# Side-chain swaps in a minibinder against a PepSY-like protein

The target is the PepSY-like beta-lactamase-inhibitor from Dinghuibacter.

Target sequence: MNFIIPAQKIAVSLLLSATLTTYALASEAPVRDVNEKAKKAFVRTFPNAEAINWTESKDGDTYTAYFRMYDVKTVANFDRDGQIISVIRYYGEDRLPLTVLSLLKTRYAGKNIAGVTELSKNQNEDVAYYIKLQDDAHWYTVKIIGNDMEETERLDKQQ

Starting binder: MEEKLKKFIELLKKAVAQAEKEGEDLSGFSSYNDMLKILKKGLNVDEETFIKYQLELAEILFELHEKGDQEKYQEIAKAVKEVAEK

In silico complex, binder last:
Amino acid sequence: MNFIIPAQKIAVSLLLSATLTTYALASEAPVRDVNEKAKKAFVRTFPNAEAINWTESKDGDTYTAYFRMYDVKTVANFDRDGQIISVIRYYGEDRLPLTVLSLLKTRYAGKNIAGVTELSKNQNEDVAYYIKLQDDAHWYTVKIIGNDMEETERLDKQQ
Amino acid sequence: MEEKLKKFIELLKKAVAQAEKEGEDLSGFSSYNDMLKILKKGLNVDEETFIKYQLELAEILFELHEKGDQEKYQEIAKAVKEVAEK
């Protein structure tokens, strides 16, 4: 038995004191050979990706890449044929497209944008933006797709 | 982060319990998509609620991979195993 797990990534551990061992736990079986089609699709789609971590589903039918590209946290999912299943990006107001921001401000001006989660499935042009906003009383989640805007959640801050 | 992780562990436990009643094999818990499959089969929620879980789970796992927080990842894996072994 190899007591020391080679999947413990020292670089990840150096970011947090105990985190190297936790990342080695992502012994979600070390993806020794990421499916070549998924790998090609990844490099083509995300040429400047950094800090890349791959995992494989139990049945080997999907692959997930966790990475940063231009400092944007990104999670991308691929099938065995290299087709993109989904891409999720997390960023702040400064990276929100201006047309989306302008639409948001028509009803949520004055509220603080706390974060943006961007969801796209394959190369679908209908990118969904989930914007978390706040004021003194509430947390809001607003979904924007194209020109459609919908408040999907409102939570009391309760204090 | 820890509050979100604890909530998600409880959601996974619930989903695993329900999925197991339906005969799913839940041993081997390896990736984001495995967890989503369990959540979708084990929780009877509308699409909007599932998307919320989808987005939250992805961010949690990103953070765990980036920070290498093995203890928190082990909590997730353990939750699935405990329910599956009943």

All structures and binding effects here are computed, and only experiments could confirm them.

## N33H + D34R + A58M + H65Y

These swaps seem to hurt predicted binding badly. In the parent, binder Asn33 hydrogen-bonds to target Thr62, Thr64 and Asn77, while Asp34, Ala58 and His65 meet target Lys58, Val75 and Tyr66 respectively. Every replacement is larger, suggesting crowding, but the mutant cannot be placed reliably. The starting design remains the parent.

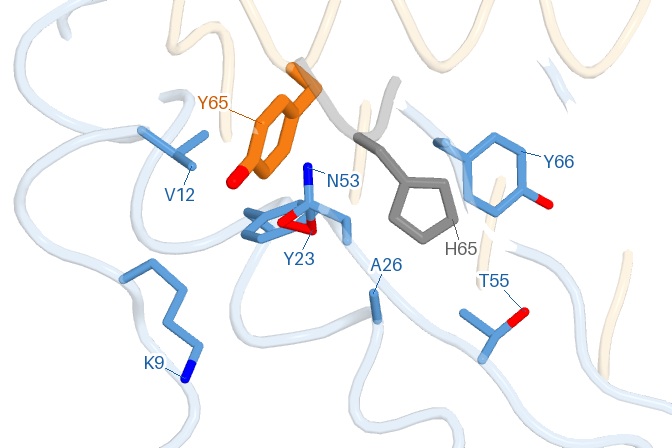
H65Y laid onto the parent's pose, old side chain gray and new orange, with target residues including Asn53 and Tyr66 in blue. Here and below, any dashes link polar atoms that lie close in one sampled model; some don't hold up in repeat predictions, and the text doesn't count them.

## D34W + L55V

This mutant shows a loss in computed affinity and is dropped. Binder Trp34 gives up aspartate's hydrogen bond to the target's Lys58 backbone. Binder Val55, shorter than leucine, keeps target Ile88 and Thr117 but no longer reaches Leu119 or Tyr130. Either loss could be responsible.

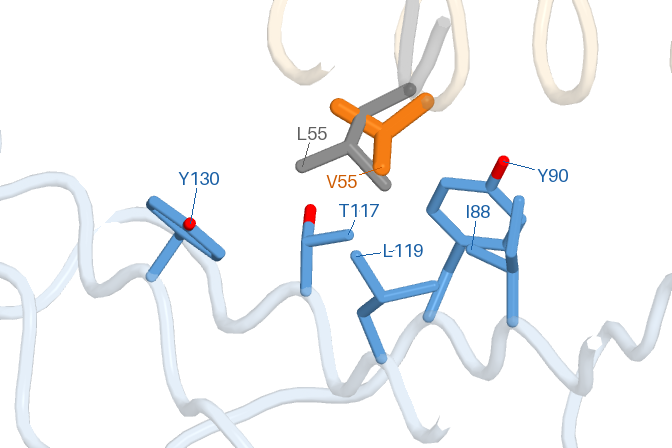
L55V among target Ile88, Tyr90, Thr117, Leu119 and Tyr130.

## N33I + H65I + Q70E

Predicted affinity goes up, and this mutant becomes the parent. Binder Ile33 trades hydrogen bonds for packing against target Ser57, Thr62 and Asn77. Binder Ile65 keeps target Tyr66 and adds Asn53, while binder Glu70 newly touches target Leu25. Burying nonpolar side chains may cost less than burying polar ones, though no swap is tested alone.

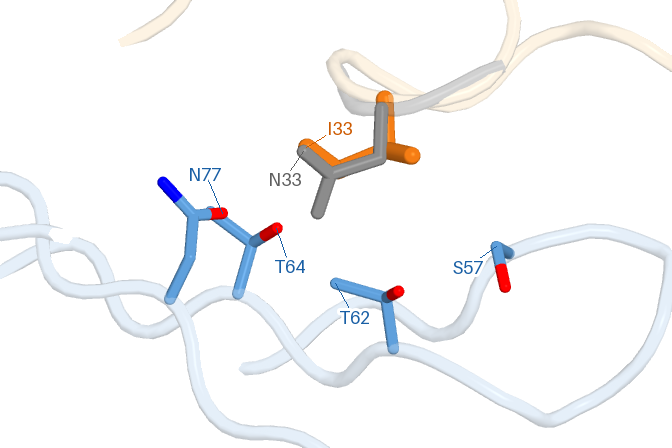
N33I beside target Ser57, Thr62, Thr64 and Asn77.

## S31A + D34E

This pair is expected to lower affinity sharply, so the parent stays. Binder Ser31 only grazes the target, whereas Asp34 rests against target Ser57 and hydrogen-bonds to the Lys58 backbone. Glutamate's extra length may spoil that geometry, but there is no dependable model to check.

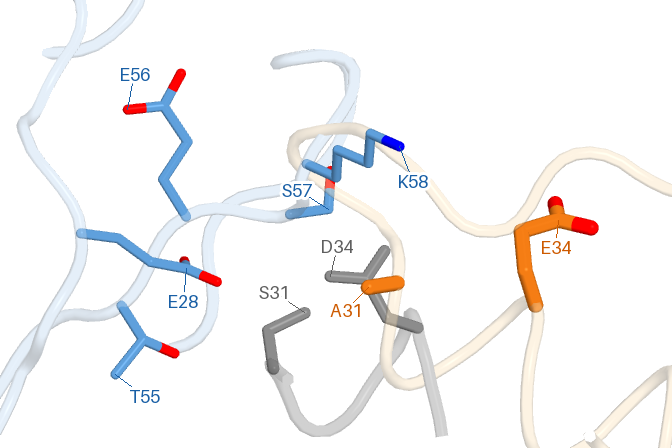
D34E and S31A overlaid on the parent's pose, near target Glu56, Ser57 and Lys58.

## Y32K + G42A + K52R + L55I

Relative to the parent, this is predicted to be a far poorer binder, and it is discarded. The swaps alter binder Tyr32 against target Asn77, binder Lys52 in its salt bridge with target Glu153, and the well-packed binder Leu55. Binder Gly42 has no lasting contact. With the mutant's placement uncertain, the cause is unresolved.

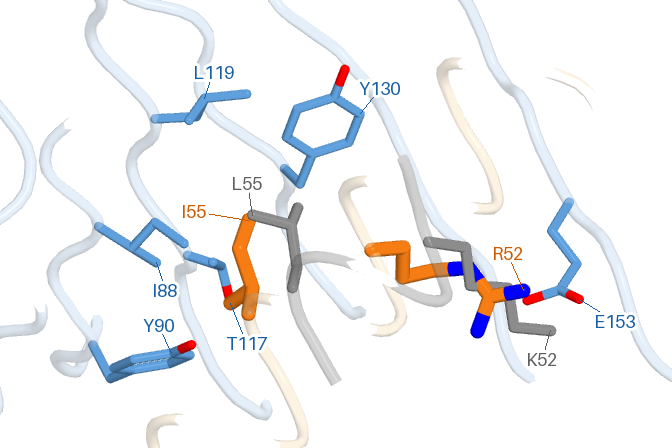
L55I and K52R on the parent's pose, with target Ile88, Tyr130 and Glu153.

## S31E + E59Q + I65P

In the prediction, these swaps seem very harmful, leaving no clear binding arrangement, and none is kept. Neutral glutamine cannot reproduce binder Glu59's salt bridge to target Lys73. Proline may distort the binder's third helix, and binder Glu31 could be repelled by target Glu28 and Glu56.

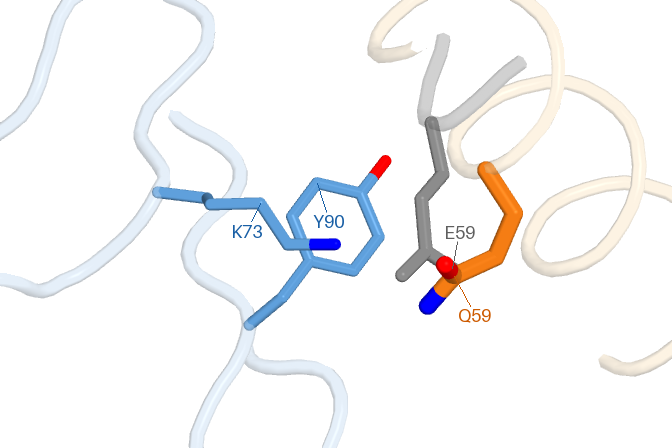
E59Q superimposed on the parent's pose, beside target Lys73 and Tyr90.

## F29W + F62L

The result is a large loss in modelled affinity, so the parent stands. Binder Trp29 still touches target Lys58. Binder Leu62 loses the ring's contacts with target Phe67 and Thr74 while picking up Tyr90. The binder shifts, and its Glu66 replaces Glu59 in pairing with target Lys73. Leucine may fill this site less well than a flat ring.

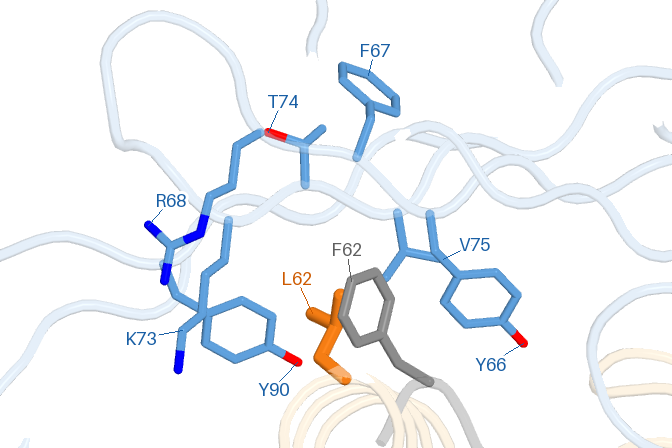
F62L among target Tyr66, Phe67, Lys73, Thr74 and Val75.

## Y32D + I33T

Predicted affinity falls steeply, and the parent is retained. Binder Asp32 hydrogen-bonds to target Tyr66 in place of tyrosine's packing on Asn77, while the smaller binder Thr33 only brushes the surface isoleucine covered. The binder moves, and its Glu59 and Glu63 lose their salt bridges to target Lys73. New contacts with target Leu15 apparently do not compensate.

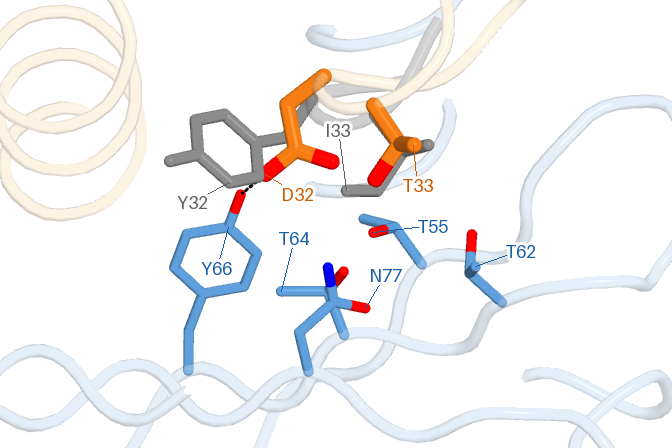
I33T and Y32D, with the parent laid onto the new pose, near target Thr62, Tyr66 and Asn77.

## F29M + I51M + A58R

These swaps are expected to weaken binding greatly and are set aside. In the parent, binder Phe29, Ile51 and Ala58 lie against target Lys58, Tyr130 and Val75 respectively. A long, charged arginine plausibly fits poorly where alanine meets valine, although the mutant's position is too uncertain to confirm this.

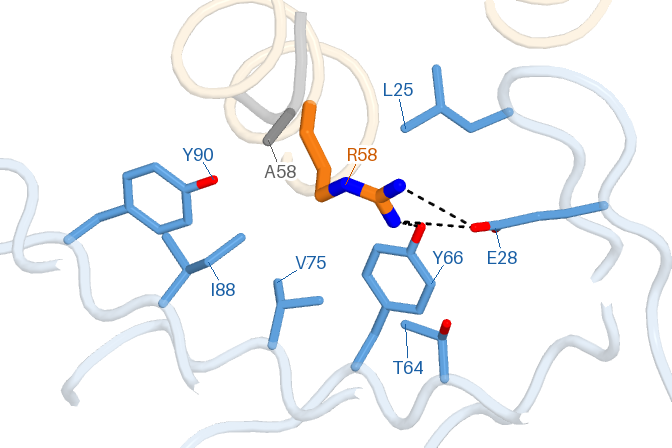
A58R with target Tyr66, Val75, Ile88 and Tyr90.

## S31A + I51N + L55K

Compared with the parent, which stays, this mutant is modelled as a much weaker binder with no settled placement. Binder Ile51 and Leu55 normally share target Tyr130, and Leu55 also covers target Ile88 and Leu119. Polar replacements would probably shed water there without finding partners. Losing binder Ser31's hydroxyl may also matter.

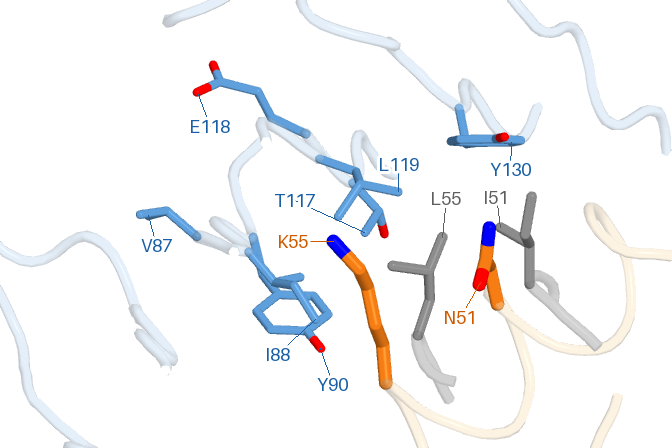
L55K and I51N on the parent's pose, facing target Ile88, Leu119 and Tyr130.

## L55F + E63S

This pair seems to damage predicted binding severely and is not kept. Binder Phe55 gains packing on target Tyr90 but loses Leu119, and the displaced binder's Ala58 leaves target Val75. Binder Ser63 forfeits glutamate's salt bridge to target Lys73. Both excess bulk and lost charge are plausible causes.

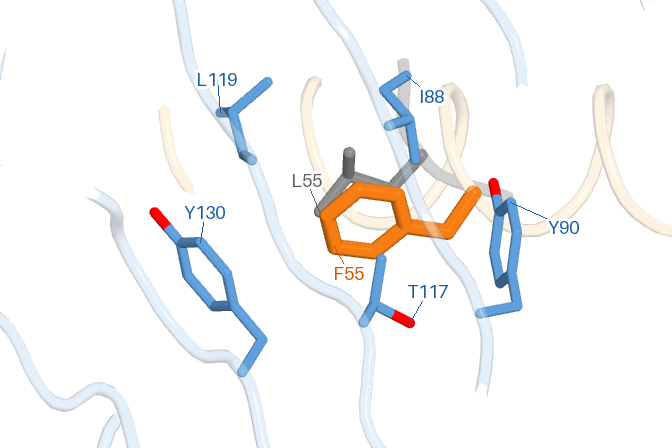
L55F among target Ile88, Tyr90, Thr117, Leu119 and Tyr130.

## S31T + L61F

This mutant brings a gain in computed affinity and becomes the parent. Binder Thr31 rests on target Thr55, where serine made only glancing contacts nearby. Binder Phe61 keeps leucine's partner, target Tyr66, now offering it an aromatic ring. Better packing may outweigh a shift that separates binder Ser27 from target Lys58 and binder Ile33 from target Asn77.

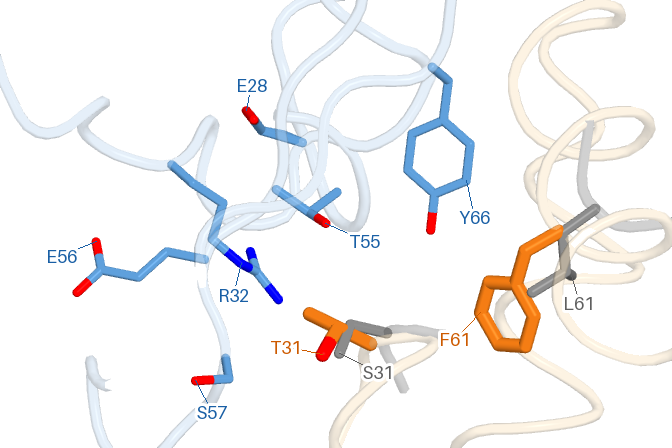
S31T and L61F near target Thr55, Glu56, Ser57 and Tyr66.

## K4T + I65L + Y73W + Q74K

Predicted affinity drops a long way, and the parent is unchanged. Binder Leu65 keeps target Tyr66 but loses Asn53. Otherwise the changes look benign: binder Thr4 removes a positive charge near target Lys132, binder Trp73 reaches target Leu16, and binder Lys74 skims target Leu15. The shifted binder even gains a salt bridge, so the contacts do not explain so large a drop.

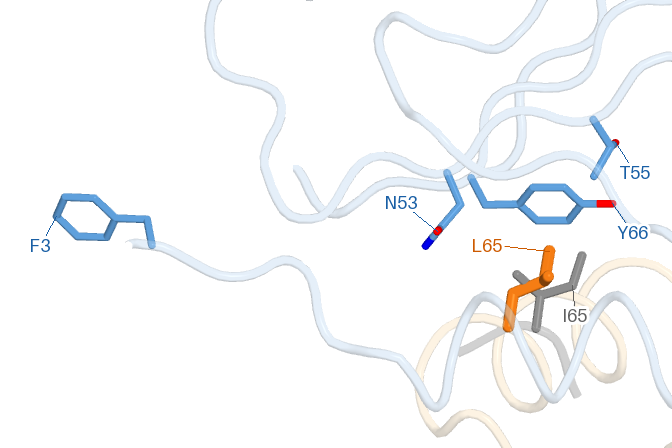
I65L beside target Phe3, Asn53, Thr55 and Tyr66.

## F29V + I51T + L55I + A77L

These swaps are expected to raise affinity, and all are carried forward. Binder Val29, Thr51 and Ile55 keep their predecessors' partners, and Leu77 stays off the interface. The pose adjusts so that binder Asp25 and Ser27 gain backbone hydrogen bonds to target Lys58, which may explain the improvement. L55I also appeared in a much poorer mutant, so its accompanying swaps evidently matter.

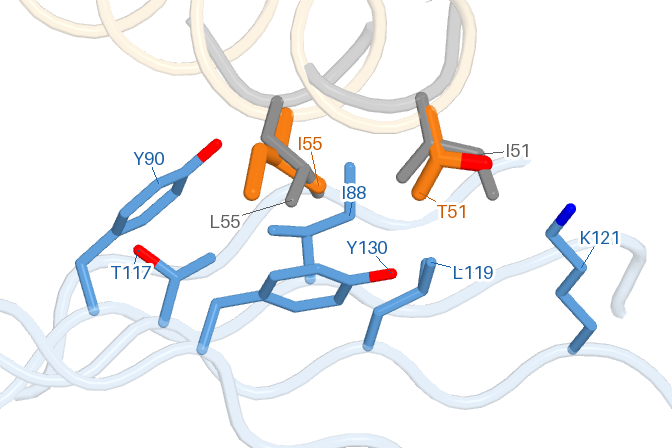
L55I and I51T against target Ile88, Thr117, Leu119 and Tyr130.

## S27E + F62Q + E66D

Against the new parent, this is predicted to be a poorer binder, and it is dropped. Binder Glu27 and Asp66 preserve the links to target Lys58 and Arg68. Binder Gln62 hydrogen-bonds to the target's Phe67 backbone but packs less broadly than phenylalanine, and binder Glu59 loses its salt bridge to target Lys73. The new bond seems insufficient compensation.

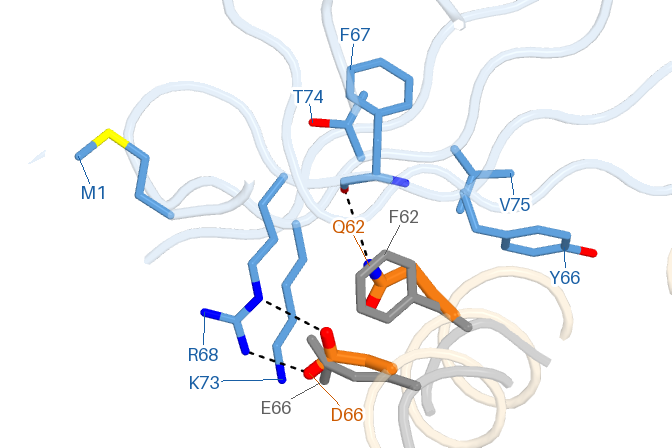
F62Q and E66D with target Tyr66, Phe67, Arg68 and Lys73.

## T31Y + K52R + F62D + I65V

This combination seems to hurt modelled binding heavily, gives no trustworthy complex and is rejected. Binder Asp62 puts a charge where phenylalanine covered target Tyr66 and Val75, a likely penalty. The swaps at binder Thr31 and Ile65 may also disturb packing on target Thr55 and Asn53, while binder Lys52 had little contact to lose.

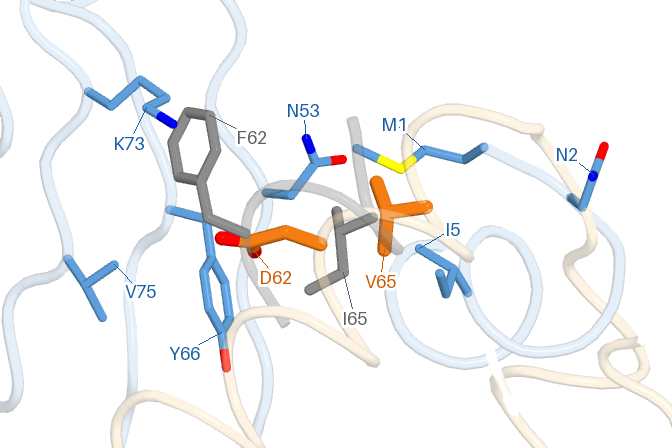
F62D and I65V overlaid on the parent's pose, near target Asn53, Tyr66, Lys73 and Val75.

## The resulting design

The best design carries F29V + S31T + N33I + I51T + L55I + L61F + H65I + Q70E + A77L. It is predicted to bind far better than the start, with a confidently modelled interface.

Final binder: MEEKLKKFIELLKKAVAQAEKEGEDLSGVSTYIDMLKILKKGLNVDEETFTKYQIELAEIFFELIEKGDEEKYQEILKAVKEVAEK

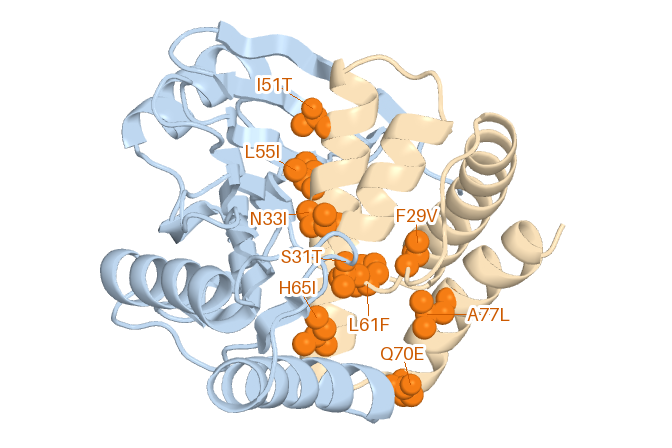
The final complex, with the target pale blue, the binder pale orange and side chains changed from the start as orange spheres.

## What this target wants

The predictions favor a helix that lays nonpolar side chains across the target's strands. Binder position 55 suits isoleucine or leucine against target Ile88, Leu119 and Tyr130. Nearby, the favored binder has a small Ala58 on target Val75, with Phe61, Phe62 and Ile65 around target Tyr66. Acidic residues border this patch, with binder Glu59 and Glu63 pairing with target Lys73, and binder Glu66 with target Arg68.

At the second patch, the predictions favor compact, branched Thr31 and Ile33 in the binder, while its Asp25, Ser27 and Asp34 hydrogen-bond to target Lys58.

They disfavor charge at binder positions 55, 58 and 62, a smaller or bulkier residue at 55, loss of the ring at 62, replacement of Asp34, proline in the contact helix and removal of the acids facing target Lys73. Because every mutant combines swaps, these single-position preferences remain inferences.